Engineer: The target is chloroplastic FAD synthetase 1 (RIBF1) from Arabidopsis thaliana.

Target sequence: AEGLSPVAGGIVALGKFDALHIGHRELAIQAARIGTPYLLSFVGLAEVLGWKPRAPIVAKCDRKRVLSSWASYCGNIAPVEFEIEFASVRHLNPQQFVEKLSRELRVCGVVAGENYRFGYRASGDASELVRLCKDFGISAYIINSVMDKNQVSVNTEEEDSKSKERGQVSSTRVRHALAAGDVRYVTELLGRPHRVISRTRTQDLTSKRGRISLQTSSLLNLPPGNGVYKACSLIVGDKHPISCKVIVDTSNLYIETEEERFHNSDESQEFQLLGIEFG

Starting minibinder: SPELRDLVQEYMELAEELRKLAKETGDELLKQAAEKISEAIDLLTRAYEIEGGDWELLDLVFEAMQLLDEAKRLIEQAVKT

Folding the sequences together gives this model.
């Protein structure tokens, strides 16, 4: 345990990894083909802007589970996420940022999408990333955007000037699909069922015979829109997932199961994390 | 701290009020202010929806704030005349 740069010698995927969707997974896969894969995430943008942060698509406490699930795609090496405060880099021009990657963080290479922008005033693009990385002795690989499979099943005459932008997997598409309650489409975009995490008082897990009532304020990440979701799974501690129906409304989330008792009987803790998978 | 969606809604309402007042008074400065606020709203909406990185989001917000500052100056000028 040396305490120096934890990404030293690694291949760092650059991007905004809010959803950990299949496009983000592709960056990690390509990094793993080259060396030890990392995701470099910036945190604190809302604080820089003076705004209330948006509800995350993936709960912070759930991010490691998601990344671990990518190990099978990444040569049995789960990518590791490294966070940098955005305030510490927001003023760096493209050259200064690549210099930081090379000299301070000591990365061996980077992977980025073809539309990647970086550096002060977003003045650096993918071409500049490649040129600057060469100058600083680190490898750079530009990866094509991952396309939404729904567009493959649609009329091909929609290959007009905007068809590429409409076909890309994106965090915006994930958020819109969640808001519409289209959890099947969310699964396709994420490459996994969407999991919502609740920090739930242990006493609330026993409040009704086979029904749990949660406030939406206890959720750590973005739920799907108001509606009834019949094919869900409830995850309590280390137990096998329990089939359930979930009803989402503006203030509450109700979980119904055929099992009369389903909560973990470990009552030594005041709060427990409850996982709800949609789809 | 305010949510971006609420701020956008407030600016939309302000732009509409400025347009109404500009029509009633014939004041070109108020019309120009409303136009700049509308342009800022478009940028903030793009920032909220864009897949881009943190620098790109910050740049869009920076442009929007400059437009809002210009609109403020136009409104202040209109009050003086």
């Amino acid at each position: 345990a040396e305490g120096l740069s934890p990404v030293a010698g690694g291949i760092v995927a650059l991007g905004k990894f809010d959803a950990l969707h299949i496009g983000h997974r592709e960056l990690a896969i390509q990094a793993a083909r080259i060396g030890t894969p990392y995701l470099l995430s910036f945190v604190g943008l809302a604080e820089v802007l003076g705004w209330k942060p948006r509800a995350p698509i993936v709960a912070k406490c759930d991010r490691k589970r998601v990344l671990s699930s990518w190990a099978s795609y990444c040569g049995n090496i789960a990518p590791v996420e490294f966070e940098i405060e955005f305030a510490s880099v927001r003023h760096l021009n493209p050259q200064q940022f690549v210099e930081k990657l090379s000299r301070e963080l000591r990365v061996c290479g980077v992977v980025a999408g073809e539309n990647y922008r970086f550096g002060y005033r977003a003045s650096g693009d993918a071409s500049e990333l490649v040129r600057l990385c060469k100058d600083f002795g680190i490898s750079a690989y530009i990866i094509n955007s991952v396309m939404d499979k729904n567009q493959v099943s649609v009329n091909t005459e929609e290959e007009d000037s905007k068809s590429k932008e409409r076909g890309q997997v994106s965090s915006t598409r994930v958020r819109h699909a969640l808001a519409a309650g289209d959890v099947r489409y969310v699964t396709e975009l994420l490459g996994r069922p969407h999991r919502v995490i609740s920090r739930t008082r242990t006493q609330d897990l026993t409040s009704k015979r086979g029904r749990i009532s949660l406030q939406t304020s206890s959720l750590l990440n973005l739920p799907p829109g108001n509606g009834v979701y019949k094919a869900c799974s409830l995850i309590v501690g280390d137990k096998h997932p329990i089939s359930c129906k979930v009803i989402v409304d503006t203030s509450n989330l109700y979980i119904e199961t055929e099992e009369e008792r389903f909560h973990n009987s470990d009552e030594s803790q005041e709060f427990q994390l409850l996982g709800i998978e949609f789809g | 701290s305010p949510e971006l969606r609420d701020l956008v809604q407030e600016y939309m309402e302000l732009a509409e009020e400025l347009r109404k007042l500009a029509k009633e008074t014939g004041d070109e400065l108020l019309k120009q202010a409303a136009e700049k606020i509308s342009e800022a709203i478009d940028l903030l909406t793009r920032a909220y929806e864009i897949e881009g990185g943190d620098w790109e989001l910050l740049d869009l917000v920076f442009e929007a704030m400059q437009l809002l500052d210009e609109a403020k100056r136009l409104i202040e000028q209109a009050v003086k005349t």

Analyst: All structures and outcomes here are computed predictions, not experimental measurements.

Engineer: What's p.Tyr48Asp + p.Glu49Leu in the binder likely to do to binding?

Analyst: Likely diminish it, so the starting design remains the baseline. In the binder's second helix, Tyr48 rests against target Arg54 and hydrogen-bonds to it through the backbone. Asp48 gives up both interactions, while Leu49 keeps the backbone bond that Glu49 makes to target Thr172. Losing the aromatic ring against the arginine is a plausible cause, though the two mutations aren't separated.

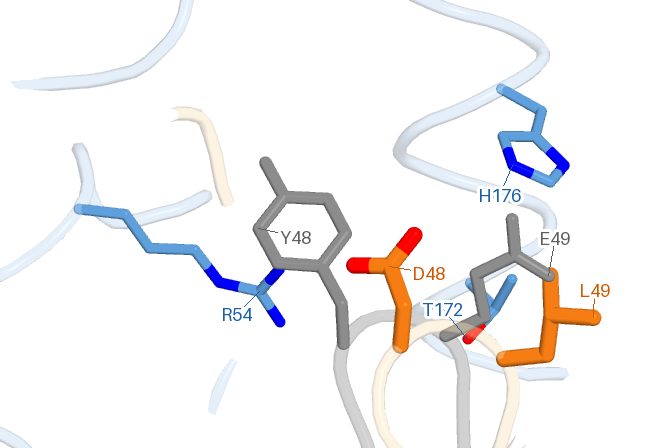
The mutations p.Tyr48Asp + p.Glu49Leu, with old side chains gray, new ones orange, and target Arg54, Thr172 and His176 blue. Only one of the repeated predictions is pictured each time, with dashes for its possible hydrogen bonds; the text goes by what most predictions agree on, which may be fewer bonds.

Engineer: Characterise the binding outcome of p.Thr45Glu + p.Glu51Asp.

Analyst: Predicted binding is about unchanged, and the baseline stays. Binder position 45 has no lasting contact either way. In the loop before the third helix, binder Glu51 lies against target Ser170 and Ser171, near the like charge of target Asp18. The shorter Asp51 avoids that charge and hydrogen-bonds to target Ser170 and Thr172, but the pair brings no net gain.

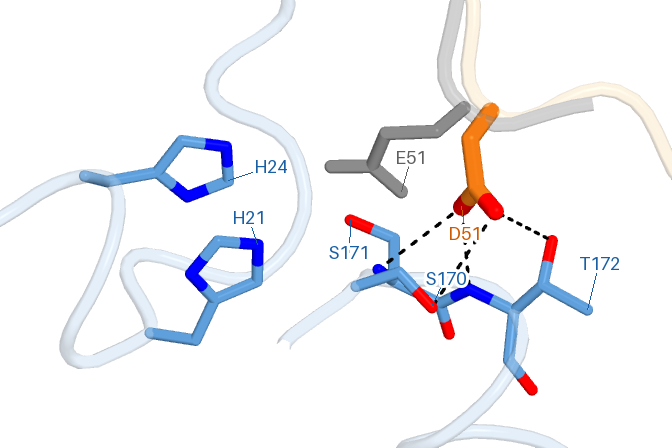
The p.Glu51Asp site beside target Ser170, Ser171 and Thr172.

Engineer: Does the p.Glu51Asp + p.Asp59Thr variant bind less well than the baseline?

Analyst: Yes, it's predicted to bind less well and is dropped. Asp59, in the binder's third helix, forms a salt bridge with target Arg121. Neutral threonine still touches the arginine but cannot pair with its charge, and binder Phe62 loses contact with it too. That probably explains the decline, although here binder Asp51 also stays near target Asp18.

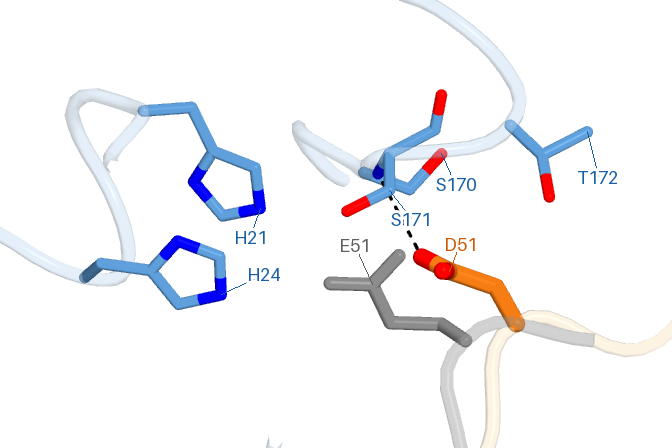
A view of p.Glu51Asp with target His21, His24 and Ser170 to Thr172.

Engineer: Is p.Glu51Asp + p.Phe62Met an improvement over the baseline?

Analyst: Yes, a slight predicted improvement, and it becomes the baseline. Binder Asp51 keeps its hold on target Ser170 and Ser171 while clearing target Asp18. In the binder's third helix, Phe62 leans on target Arg121, whereas Met62 finds no steady partner. Binder Glu49 also gains a hydrogen bond to target His176. Reduced repulsion may help, but neither mutation can take sole credit.

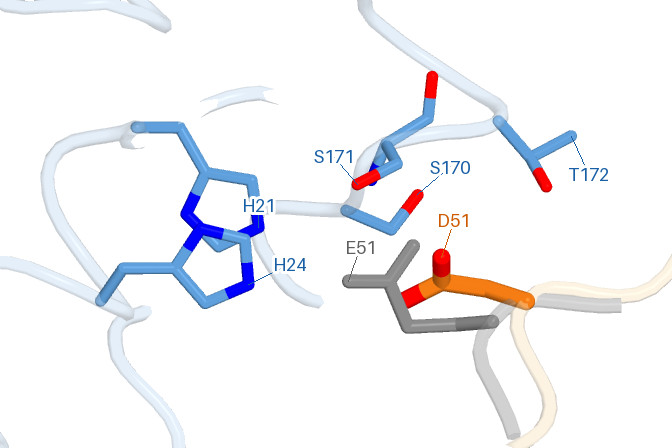
Target Ser170, Ser171 and Thr172 around p.Glu51Asp.

Engineer: What's p.Leu4Phe + p.Met62Phe likely to do to binding?

Analyst: Likely weaken it, so neither is kept. In the binder's first helix, Phe4 meets target Trp51 as Leu4 does. Binder Phe62 regains target Arg121, while the bond from binder Glu49 to target His176 disappears. That loss may matter, but the contacts don't show which mutation is responsible.

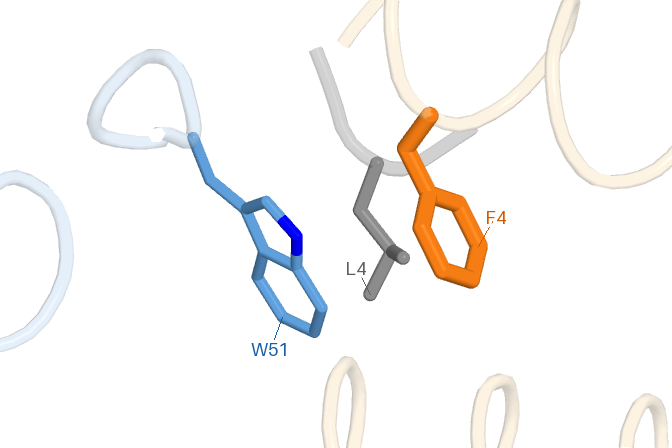
The p.Leu4Phe site beside target Trp51.

Engineer: How would you characterise the outcome of p.Glu3Ser + p.Gly53Thr?

Analyst: Improved binding is predicted, making this the baseline. Gly53 in the binder's loop only grazes target Lys16. Thr53 settles against target Tyr116 and hydrogen-bonds to the backbone of target Arg117. Near the binder's N-terminus, Ser3 gives up the salt bridge from Glu3 to target Lys52. Threonine offers both a methyl group and a hydroxyl where glycine has no side chain, so it seems the likelier contributor, though it isn't tested alone.

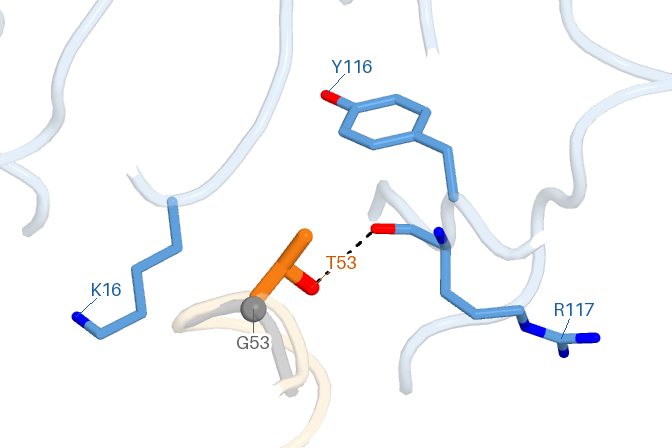
A view of p.Gly53Thr with target Lys16, Tyr116 and Arg117.

Engineer: Does p.Ser3Glu + p.Thr53Gly + p.Met62Phe bind less well than the baseline?

Analyst: Yes, less well by prediction, and the baseline holds. These reversions restore binder Glu3's salt bridge to target Lys52 and binder Phe62's contact with target Arg121, but remove the threonine's grip on target Tyr116 and Arg117. This suggests the loop contacts are worth more than those regained.

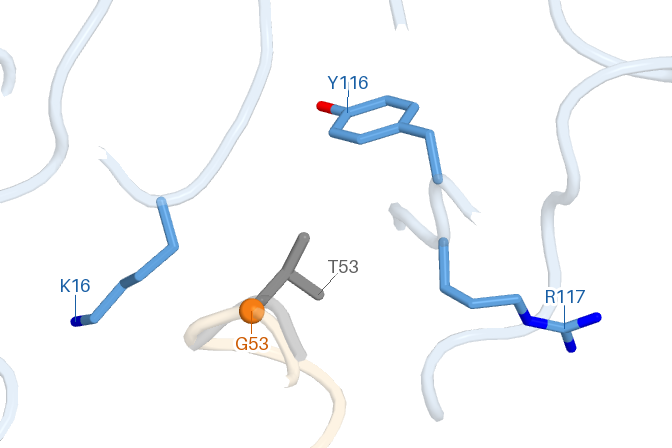
Target Lys16, Tyr116 and Arg117 around p.Thr53Gly.

Engineer: Is p.Gln66Glu an improvement for binding?

Analyst: No, it's predicted to be on par and isn't adopted at this step. Gln66 in the binder's third helix has no stable target contact, while Glu66 forms a salt bridge with target Arg121. Meanwhile, binder Trp55 loses a hydrogen bond to the backbone of target Arg90. The changes may offset each other, or a second acid may add little to an arginine already paired with binder Asp59.

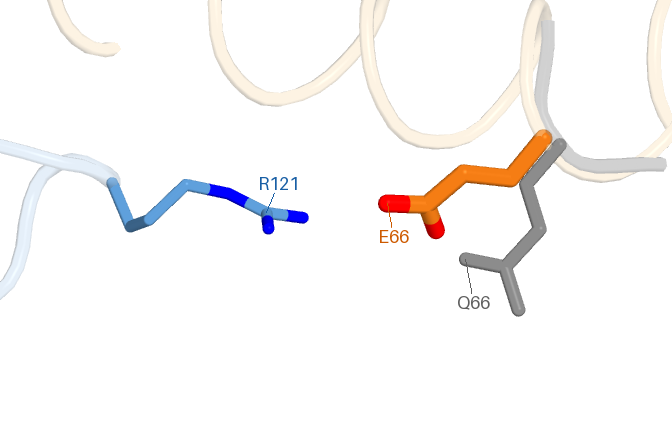
The p.Gln66Glu site beside target Arg121.

Engineer: What's p.Lys36Leu + p.Leu57Ile + p.Gln66Glu likely to do to binding?

Analyst: Likely enhance it, and all three enter the baseline. In the binder's third helix, Leu57 touches target Leu45, while Ile57 reaches target Lys16 as well. Neighbouring binder Leu58 picks up target Val48, and binder Glu66 again pairs with target Arg121. Binder position 36 makes no steady contact before or after. Since p.Gln66Glu alone changes little, the gain appears to need at least one of the others. Isoleucine's different branching may fit this surface better, though an indirect effect of binder Leu36 remains possible.

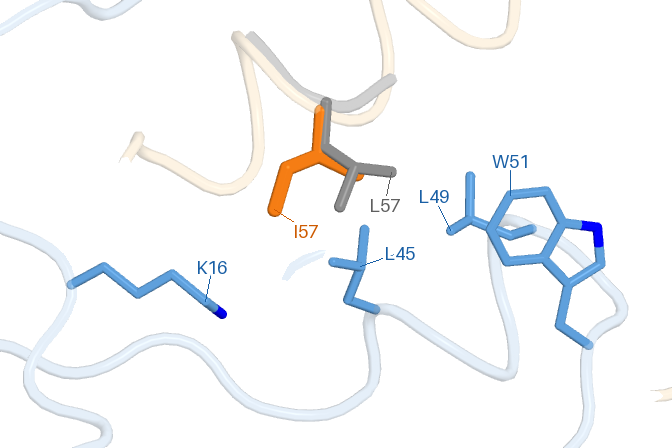
A view of p.Leu57Ile with target Lys16, Leu45, Leu49 and Trp51.

Engineer: Characterise the binding outcome of p.Ser1Arg + p.Gln9Glu + p.Thr45Leu.

Analyst: Modelled binding is essentially unchanged, so none is kept. Binder Ser1 touches target Trp51. Arg1 keeps that contact, reaches target Gly50 and forms a salt bridge with target Glu47. Binder positions 9 and 45 stay out of steady contact. A charge pair at a chain end may be too mobile and exposed to add much.

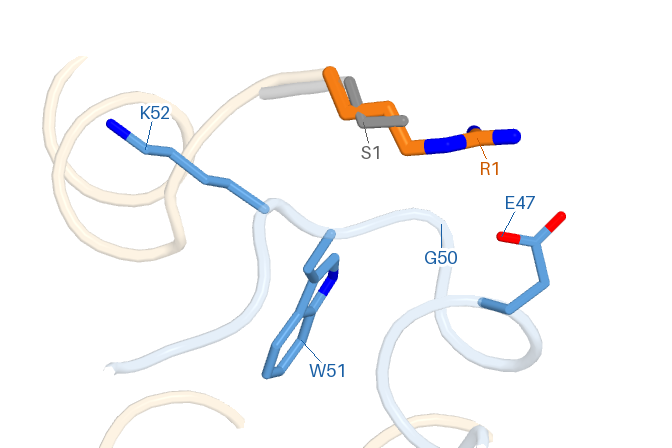
The p.Ser1Arg site beside target Glu47, Gly50 and Trp51.

Engineer: Does p.Ser1Arg + p.Thr45Leu + p.Thr81Glu bind less well than the baseline?

Analyst: No, it's expected to bind about as well, and the baseline stays. Binder Arg1 now adds hydrogen bonds to the backbones of target Ala46 and Trp51, but binder Leu7 loses touch with that tryptophan, perhaps an even trade. Binder positions 45 and 81 have no regular target partner in either form.

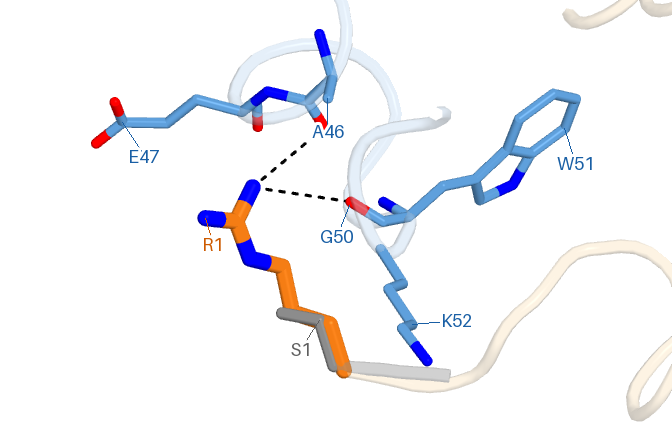
Target Ala46, Gly50 and Trp51 around p.Ser1Arg.

Engineer: Is p.Ser1Arg + p.Met65Glu an improvement over the baseline?

Analyst: No, computed binding is on par, and the pair is set aside. Binder Arg1 extends beyond serine's reach to target Glu47 and Gly50 and bonds to the backbone of target Trp51. Binder Leu7 and Leu44 both lose that tryptophan, which may cancel any benefit. Neither methionine nor glutamate at binder position 65 consistently engages the target.

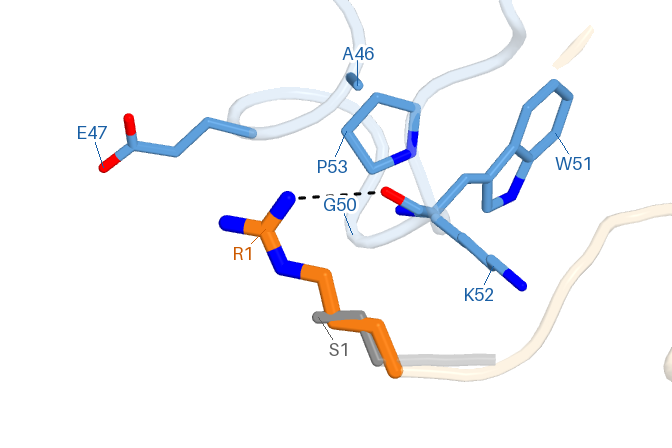
A view of p.Ser1Arg with target Glu47, Gly50 and Trp51.

Engineer: What's p.Ser1Lys + p.Asp6Glu + p.Met12Lys likely to do to binding?

Analyst: Likely very little, so the baseline stands. Binder Lys1 touches target Gly50 instead of Trp51, which also loses binder Leu7. Positions 6 and 12 in the binder's first helix make no lasting target contact, which may be why they tolerate the mutations.

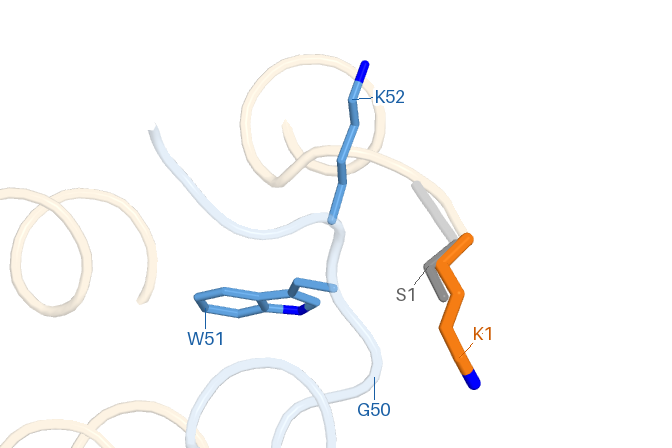
The p.Ser1Lys site beside target Gly50, Trp51 and Lys52.

Engineer: Characterise the outcome of p.Ser1Arg + p.Met12Lys + p.Thr45Leu.

Analyst: Predicted binding is much the same, and these aren't carried forward. Binder Arg1 adds target Gly50 to the existing contact with target Trp51, while binder Leu7 again loses that tryptophan. Binder positions 12 and 45 remain without steady partners. A long, basic first residue seems to redistribute contacts without improving the whole.

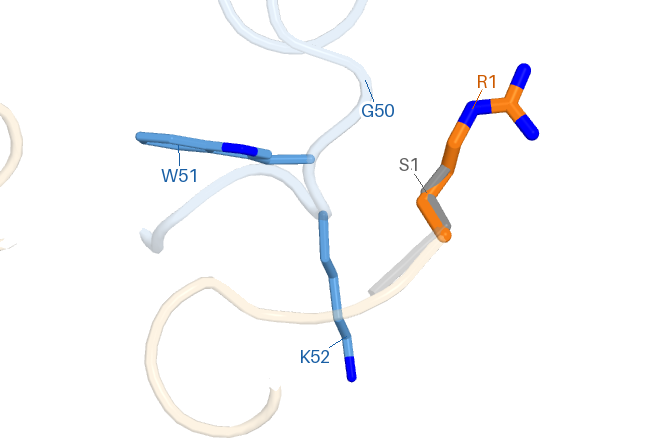
Target Gly50, Trp51 and Lys52 around p.Ser1Arg.

Engineer: Which design comes out best overall?

Analyst: The baseline from the ninth step, which is predicted to bind far better than the start and has a confidently modelled interface. It carries p.Glu3Ser + p.Lys36Leu + p.Glu51Asp + p.Gly53Thr + p.Leu57Ile + p.Phe62Met + p.Gln66Glu.

Final sequence: SPSLRDLVQEYMELAEELRKLAKETGDELLKQAAELISEAIDLLTRAYEIDGTDWEILDLVMEAMELLDEAKRLIEQAVKT

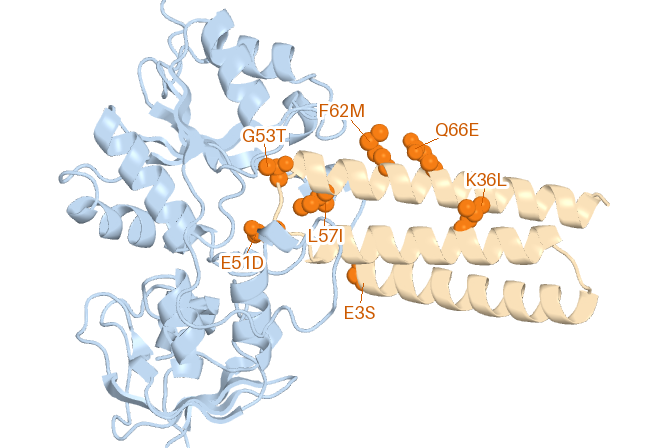
The whole final complex, with the target pale blue, the binder pale orange and side chains that differ from the start as orange spheres.

Engineer: What does this target want from a binder?

Analyst: The predictions favor an interface centred on the binder's third helix and the loop before it. Binder Trp55 fills a largely hydrophobic site that includes target Phe42, Phe86, Val89, Phe97 and Phe118, while binder Asp54 pairs with target Lys16. Neither is mutated, so their importance is inferred from contacts. Aliphatic side chains at binder positions 57, 58 and 61 cover target Leu45, Val48 and Leu49, and binder Leu4, Leu7 and Leu44 gather around target Trp51.

Around that core, the favored binder has an aromatic residue at 48 against target Arg54, a short acid at 51 beside target Ser170 and Ser171, threonine at 53, isoleucine at 57 and an acid at 59 for target Arg121. These preferences all come from combined mutations, so each is tentative.

The predictions argue against stripping the ring from binder Tyr48 or the charge from Asp59, and the variants that introduce phenylalanine at binder position 4 or 62 also fare worse. Basic residues at the binder's N-terminus, along with the accompanying mutations outside the interface, bring no clear predicted gain.